# A minibinder at the acidic loop of YebR

An aspartate sits midway along a surface loop of YebR, a bacterial free methionine-(R)-sulfoxide reductase. Other acidic residues lie nearby, and the loop leads through a cysteine into a helix that begins with hydrophobic side chains. A 70-residue helical minibinder is modelled against this site. Nothing here rests on measurement: all structures and effects are predicted.

Target sequence: MDFQELKLKQYASLIEDEKDEIAILSNTSAFLYEILEDVNWVGFYFVKGDELVLGPFQGKTACYRIPFSRGVCGWVARNEKPIIVPNVHEFEGHIACDASSNSEIVLPIFKDGKLYAVLDIDSAEFDNFCILEQVFLGEIIEILEKKWK

Starting binder sequence: MEELTRQAERYNREFDAAYRAGDRKGMANGLKHFSETFRAMRKAARTPEDKRQLDEARRQREEMDRLLAQ

A model of the two together, with the target as the first chain:
Amino acid sequence: MDFQELKLKQYASLIEDEKDEIAILSNTSAFLYEILEDVNWVGFYFVKGDELVLGPFQGKTACYRIPFSRGVCGWVARNEKPIIVPNVHEFEGHIACDASSNSEIVLPIFKDGKLYAVLDIDSAEFDNFCILEQVFLGEIIEILEKKWK
Amino acid sequence: MEELTRQAERYNREFDAAYRAGDRKGMANGLKHFSETFRAMRKAARTPEDKRQLDEARRQREEMDRLLAQ
Repeated sequence: MDFQELKLKQYASLIEDEKDEIAILSNTSAFLYEILEDVNWVGFYFVKGDELVLGPFQGKTACYRIPFSRGVCGWVARNEKPIIVPNVHEFEGHIACDASSNSEIVLPIFKDGKLYAVLDIDSAEFDNFCILEQVFLGEIIEILEKKWK
Repeated sequence: MEELTRQAERYNREFDAAYRAGDRKGMANGLKHFSETFRAMRKAARTPEDKRQLDEARRQREEMDRLLAQ
């Protein structure tokens, strides 16, 4: 019995019958905020033109807009790959939306083969995320993406 | 901190054994337990020696990440 496997099944069941994207992403943010260790922000940014715009989230207030040219989220928007940042203060181009953030993981979300949004997760701890979180969150995103394919 | 450091060393050895055996599921399990221990160490570390032990554990986890990502 695998904790990760159980949580994936719980997530799939949580969003199974809901159709509204904002409702789904709101509960996705809350679900991940509850189950991930030592996180202080979980949320989404939507692609609008060449910038990312704040969507549903859990945690303290955040930047409304992030240009693709800046931040860890911008890097993911340009490169369309997940990234683990052990120390955000060493990341070139970092945007300090929350001064208490010290580590971050960001993953891209696709719709119709195009970048649609990013999932952004922060921790007040350094080195909070490893490959295991990246794999798990990738699987969460696969379940989410099936809702609008 | 001393007990947590010994625990981390045990899970590092567990990961290494799984890696030598080509057992990717065992590698992931070892890394999971190591990461749990690492978080406990992060919360418990107070002295400069504790922080040196934490830095070593961080480097070990980075290597496990690299090996498991292959």

The aspartate is target Asp127, and the binder faces its loop with helices 2 and 3. Each candidate is compared with the reference, the best design so far, which at first is the starting binder.

## Phe38Tyr

The Phe38Tyr substitution is predicted to reduce affinity for the target. Binder Phe38, in helix 2, rests against target Asp127, and tyrosine does the same. Its hydroxyl gains no hydrogen bond to the target, so it may add bulk and a desolvation cost for no return.

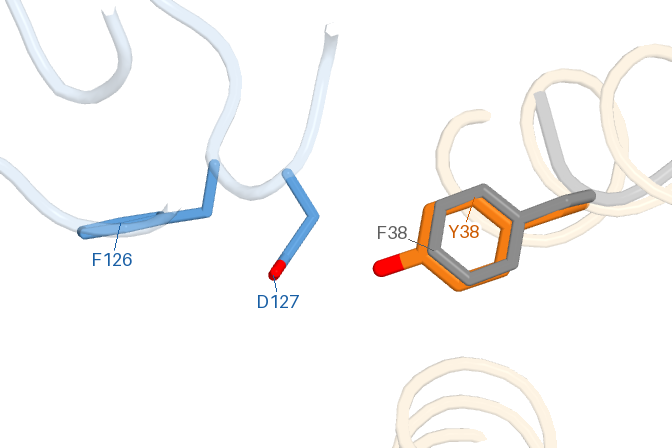
Phe38Tyr beside target Phe126 and Asp127, with the old side chain gray, the new one orange and target residues blue. Dashes in these pictures mark polar contacts in a single prediction; the text follows the consensus of the predictions, so the two can differ.

## Arg61Met

Should the binder carry Arg61Met, its predicted affinity falls sharply. Arg61, in helix 3, donates a hydrogen bond to the backbone of target Asp127 and lies against Cys130. The variant cannot be placed with confidence. Methionine has neither a charge nor a side-chain donor, and probably cannot hold the loop as arginine does.

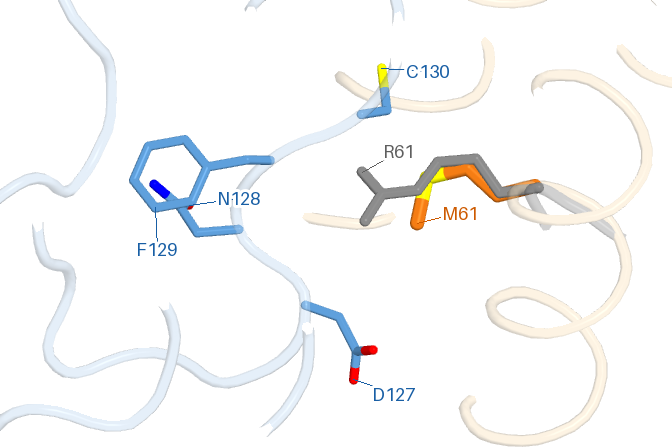
Arg61Met, laid onto the earlier design's pose, with target Asp127, Asn128, Phe129 and Cys130.

## Tyr11Leu

The Tyr11Leu variant's computed affinity decreases. Neither side chain at this helix 1 position makes a lasting contact with the target, so the interface offers no explanation. The tyrosine may help support the binder's own fold.

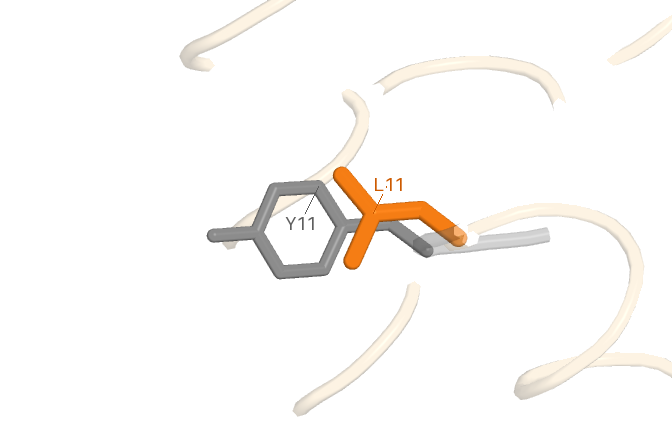
Tyr11Leu, with no target residue near enough to be drawn.

## Arg59Glu

In silico, the Arg59Glu variant's affinity is about on par with the reference. This helix 3 position has no persistent target contact with either residue, which probably explains why a charge reversal is tolerated. The edit is not kept.

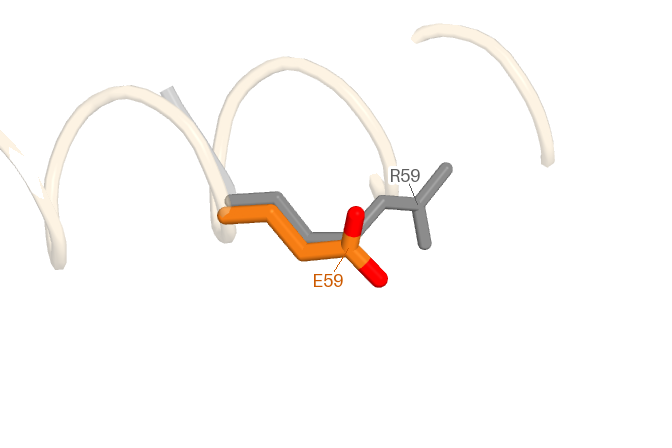
Arg59Glu, with no target residue close enough to appear.

## Arg42Tyr

The Arg42Tyr substitution greatly reduces predicted affinity. From helix 2, Arg42 forms salt bridges with target Asp38 and Glu125, and hydrogen-bonds to Asn128 and the backbones of Phe126 and Asp127. With tyrosine, no reliable binding mode emerges. A rigid, neutral ring is unlikely to replace a flexible cation that donates hydrogen bonds in several directions.

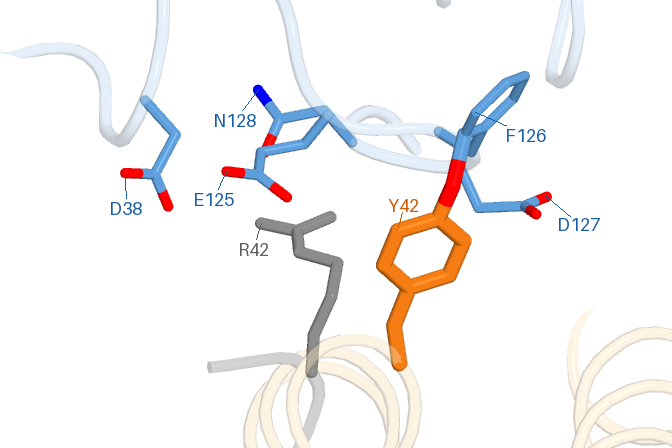
Arg42Tyr among target Asp38, Glu125, Phe126, Asp127 and Asn128.

## Asp65Tyr

Should the binder carry Asp65Tyr, its affinity is expected to fall steeply. Asp65, in helix 3, nestles against target Cys130 and Ile131 and accepts a hydrogen bond from the Ile131 backbone. The variant's position on the target is uncertain. Exposed backbone amides at the start of a helix suit a short carboxylate, a role tyrosine seems unable to fill.

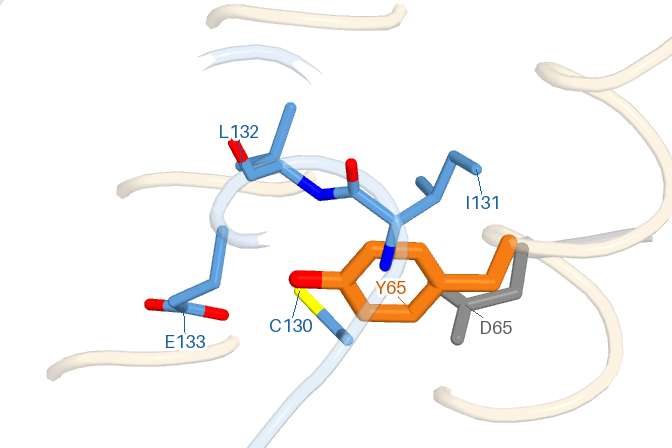
Asp65Tyr, overlaid on the earlier design's pose, with target Cys130, Ile131, Leu132 and Glu133.

## Ala28Ile

The Ala28Ile variant's predicted affinity increases. Position 28, in helix 2, only grazes target Leu132 both before and after the edit. A larger hydrophobic side chain is a plausible neighbour for leucine, but the contacts do not establish why it helps. This candidate becomes the reference.

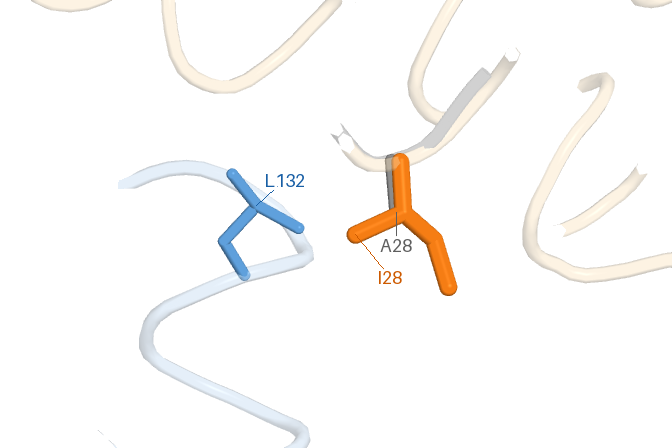
Ala28Ile near target Leu132.

## Arg58Glu

In silico, the Arg58Glu variant's affinity declines markedly relative to the reference. Arg58, in helix 3, lies against target Asp127, with which it also forms a salt bridge in the starting design. The glutamate variant has no dependable pose. Losing a positive charge beside the aspartate, and putting a negative one in its place, is the likely cause.

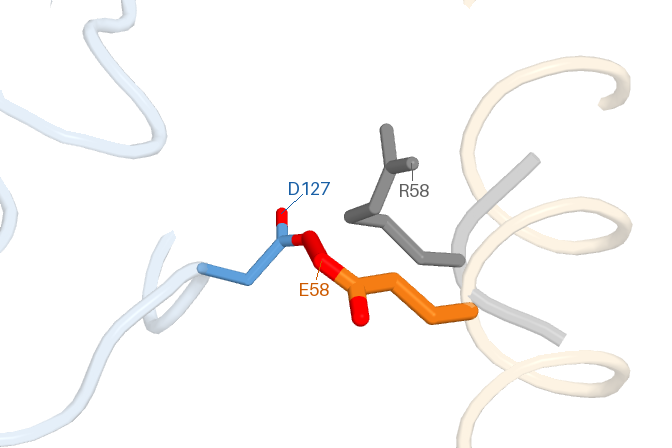
Arg58Glu next to target Asp127.

## Ser35His

The Ser35His substitution is predicted to enhance affinity for the target. Ser35, in helix 2, scarcely reaches target Cys130. Histidine fits against Cys130 and Glu133 and hydrogen-bonds to the glutamate, while binder Arg61 gains packing against Asp127. The imidazole appears to supply both reach and a polar partner for the carboxylate. The reference now carries Ala28Ile/Ser35His.

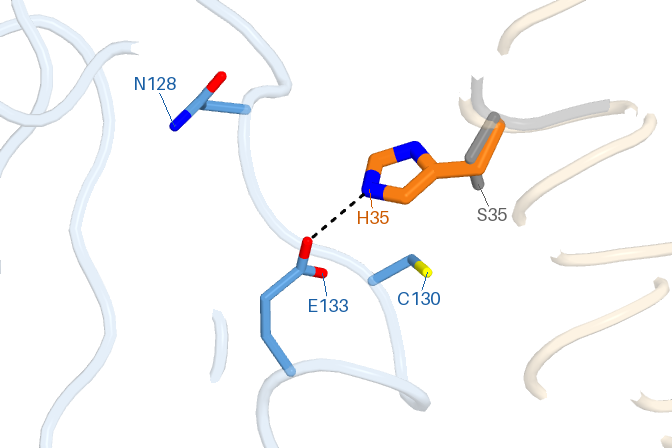
Ser35His with target Asn128, Cys130 and Glu133.

## Phe38Trp

Should the binder carry Phe38Trp, its modelled affinity drops substantially. Tryptophan still leans on target Asp127, so the contacts alone do not account for the loss. Taken with the tyrosine result, it suggests that there is little room for anything larger than a phenyl ring.

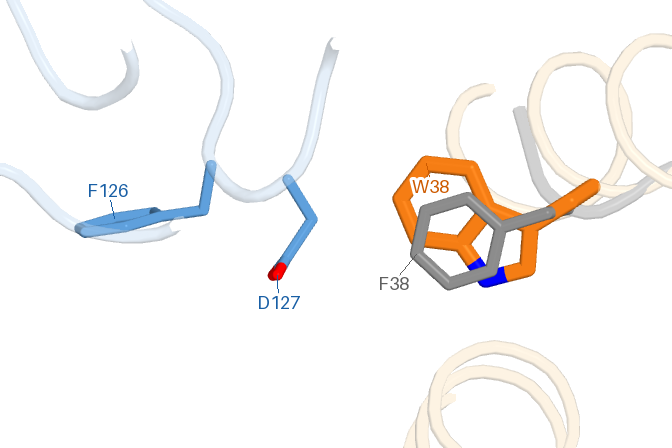
Phe38Trp beside target Phe126 and Asp127.

## Arg42Gln

The Arg42Gln variant's computed affinity decreases. Glutamine keeps the hydrogen bond to the backbone of target Phe126 and packs against that residue, but gives up the salt bridges to Asp38 and Glu125 and the bond to Asn128. Nearby contacts rearrange, and binder His35 loses its bond to Glu133. A flexible, neutral donor seems to do part of arginine's job, which may be why it costs less than tyrosine.

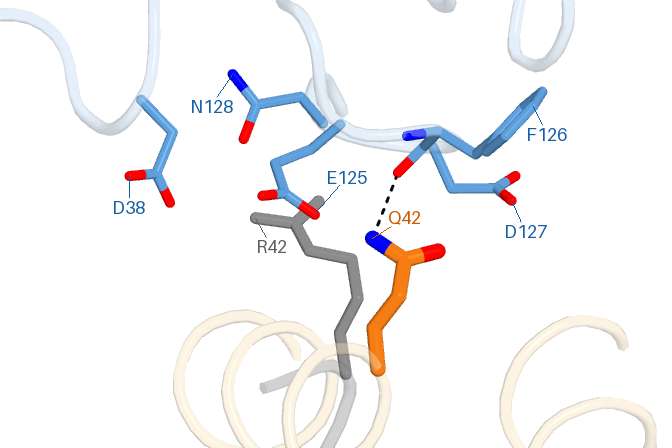
Arg42Gln among target Asp38, Glu125, Phe126, Asp127 and Asn128.

## Phe38Asp

In silico, the Phe38Asp variant's affinity falls far below that of the reference. A carboxylate replaces the ring and sits close to the like charge of target Asp127. Binder Arg42 gains packing on Asp127 but loses its salt bridges to target Asp38 and Glu125. Repulsion and the missing ring probably both contribute, leaving phenylalanine the best fit of the residues tried here.

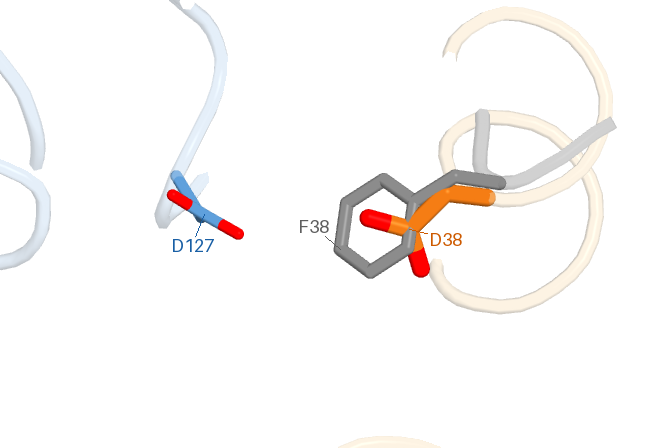
Phe38Asp next to target Asp127.

## His35Met

The His35Met substitution reduces predicted affinity for the target. Methionine keeps the contact with target Cys130 but neither touches nor hydrogen-bonds to Glu133. Binder Arg61 also trades its packing and backbone bond at Asp127 for a salt bridge. Since both serine and methionine trail histidine, engaging Glu133 appears to matter beyond simply filling space.

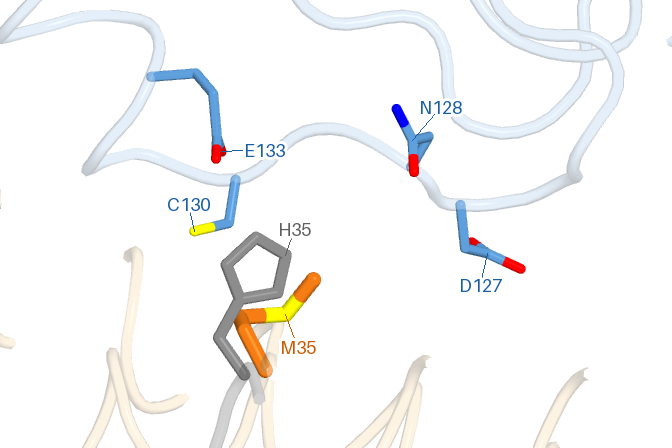
His35Met with target Asp127, Asn128, Cys130 and Glu133.

## Arg58Met

Should the binder carry Arg58Met, its affinity is predicted to fall considerably. Methionine lies against target Asp127 as arginine does, but binder His35 loses its bond to Glu133 and Arg61 its bond to the Asp127 backbone. New polar contacts elsewhere do not compensate. With both neutral and acidic replacements faring poorly, the positive charge seems important here.

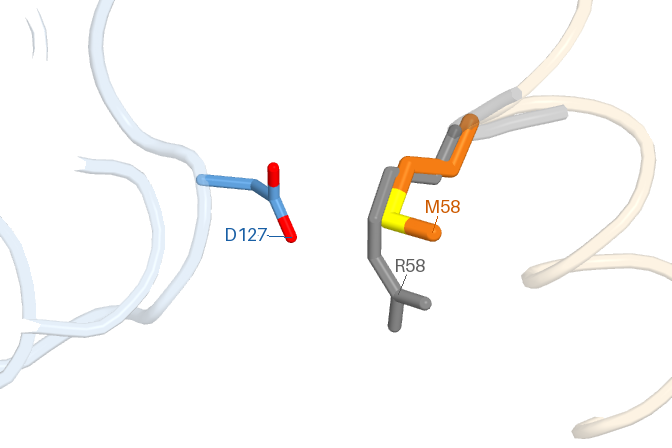
Arg58Met next to target Asp127.

## Asp65Met

The Asp65Met variant's modelled affinity decreases sharply. Methionine touches target Cys130 but loses both the packing and the backbone hydrogen bond at Ile131. Binder Leu31 and Arg61 lose contact with Cys130, and Arg39 loses a hydrogen bond to Asn128. The aspartate may therefore help seat neighbouring side chains too.

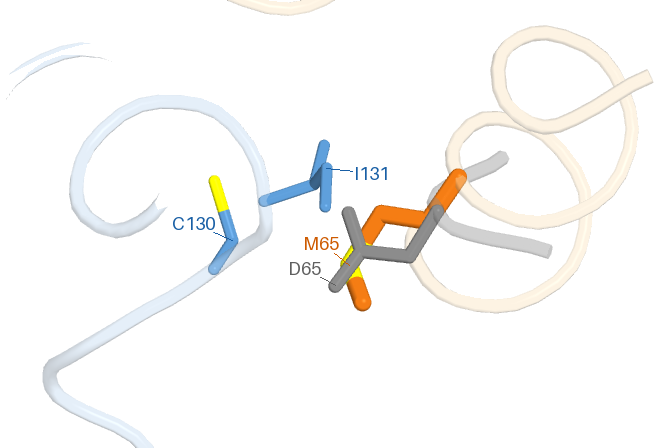
Asp65Met with target Cys130 and Ile131.

## Asp65Val

In silico, the Asp65Val variant's affinity declines steeply relative to the reference. Valine meets target Ile131 but cannot hydrogen-bond to its backbone, and it no longer reaches Cys130. Binder Leu31 parts from Cys130, and Leu68 from Ile131. Even a compact replacement fares poorly, which points to the carboxylate's hydrogen bond, and not size alone, as what this position needs.

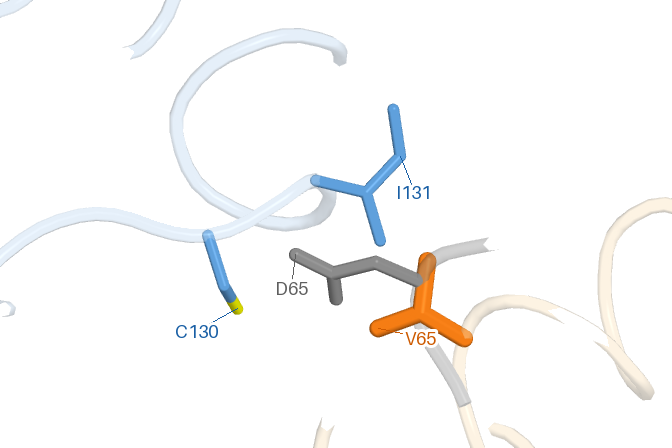
Asp65Val with target Cys130 and Ile131.

## The resulting design

The best design carries Ala28Ile/Ser35His. Its predicted affinity is far better than that of the starting binder, and its interface is modelled with confidence.

Final binder sequence: MEELTRQAERYNREFDAAYRAGDRKGMINGLKHFHETFRAMRKAARTPEDKRQLDEARRQREEMDRLLAQ

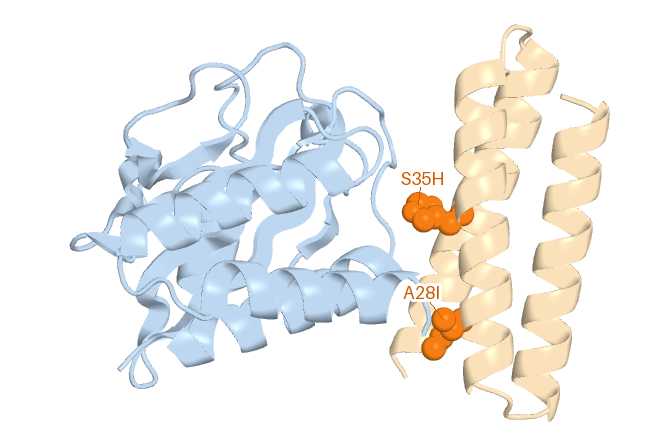
The whole final complex, with the target pale blue, the binder pale orange and the side chains that differ from the start as orange spheres.

## What YebR asks of a binder

The predictions favor arginines around the acidic loop: binder Arg42 between target Asp38 and Glu125, Arg58 beside Asp127, and Arg61 on the Asp127 backbone. Binder Arg39 and Lys43 add salt bridges to target Glu133 and Asp38, though neither is tested by an edit. Binder position 38 does best with a plain phenyl ring against Asp127.

Where the loop becomes a helix, the models prefer binder Asp65 at the Ile131 backbone and His35 against Cys130 and Glu133. Isoleucine is favored over alanine at binder position 28, near target Leu132, while the untested Leu31 and Leu68 supply hydrophobic packing.

The predictions argue against removing positive charge from binder positions 42, 58 and 61, bringing new carboxylates close to target Asp127, enlarging binder Phe38, or exchanging His35 or Asp65 for hydrophobic residues. Away from the interface, binder position 59 tolerates a charge reversal, but Tyr11 is better retained than changed to leucine.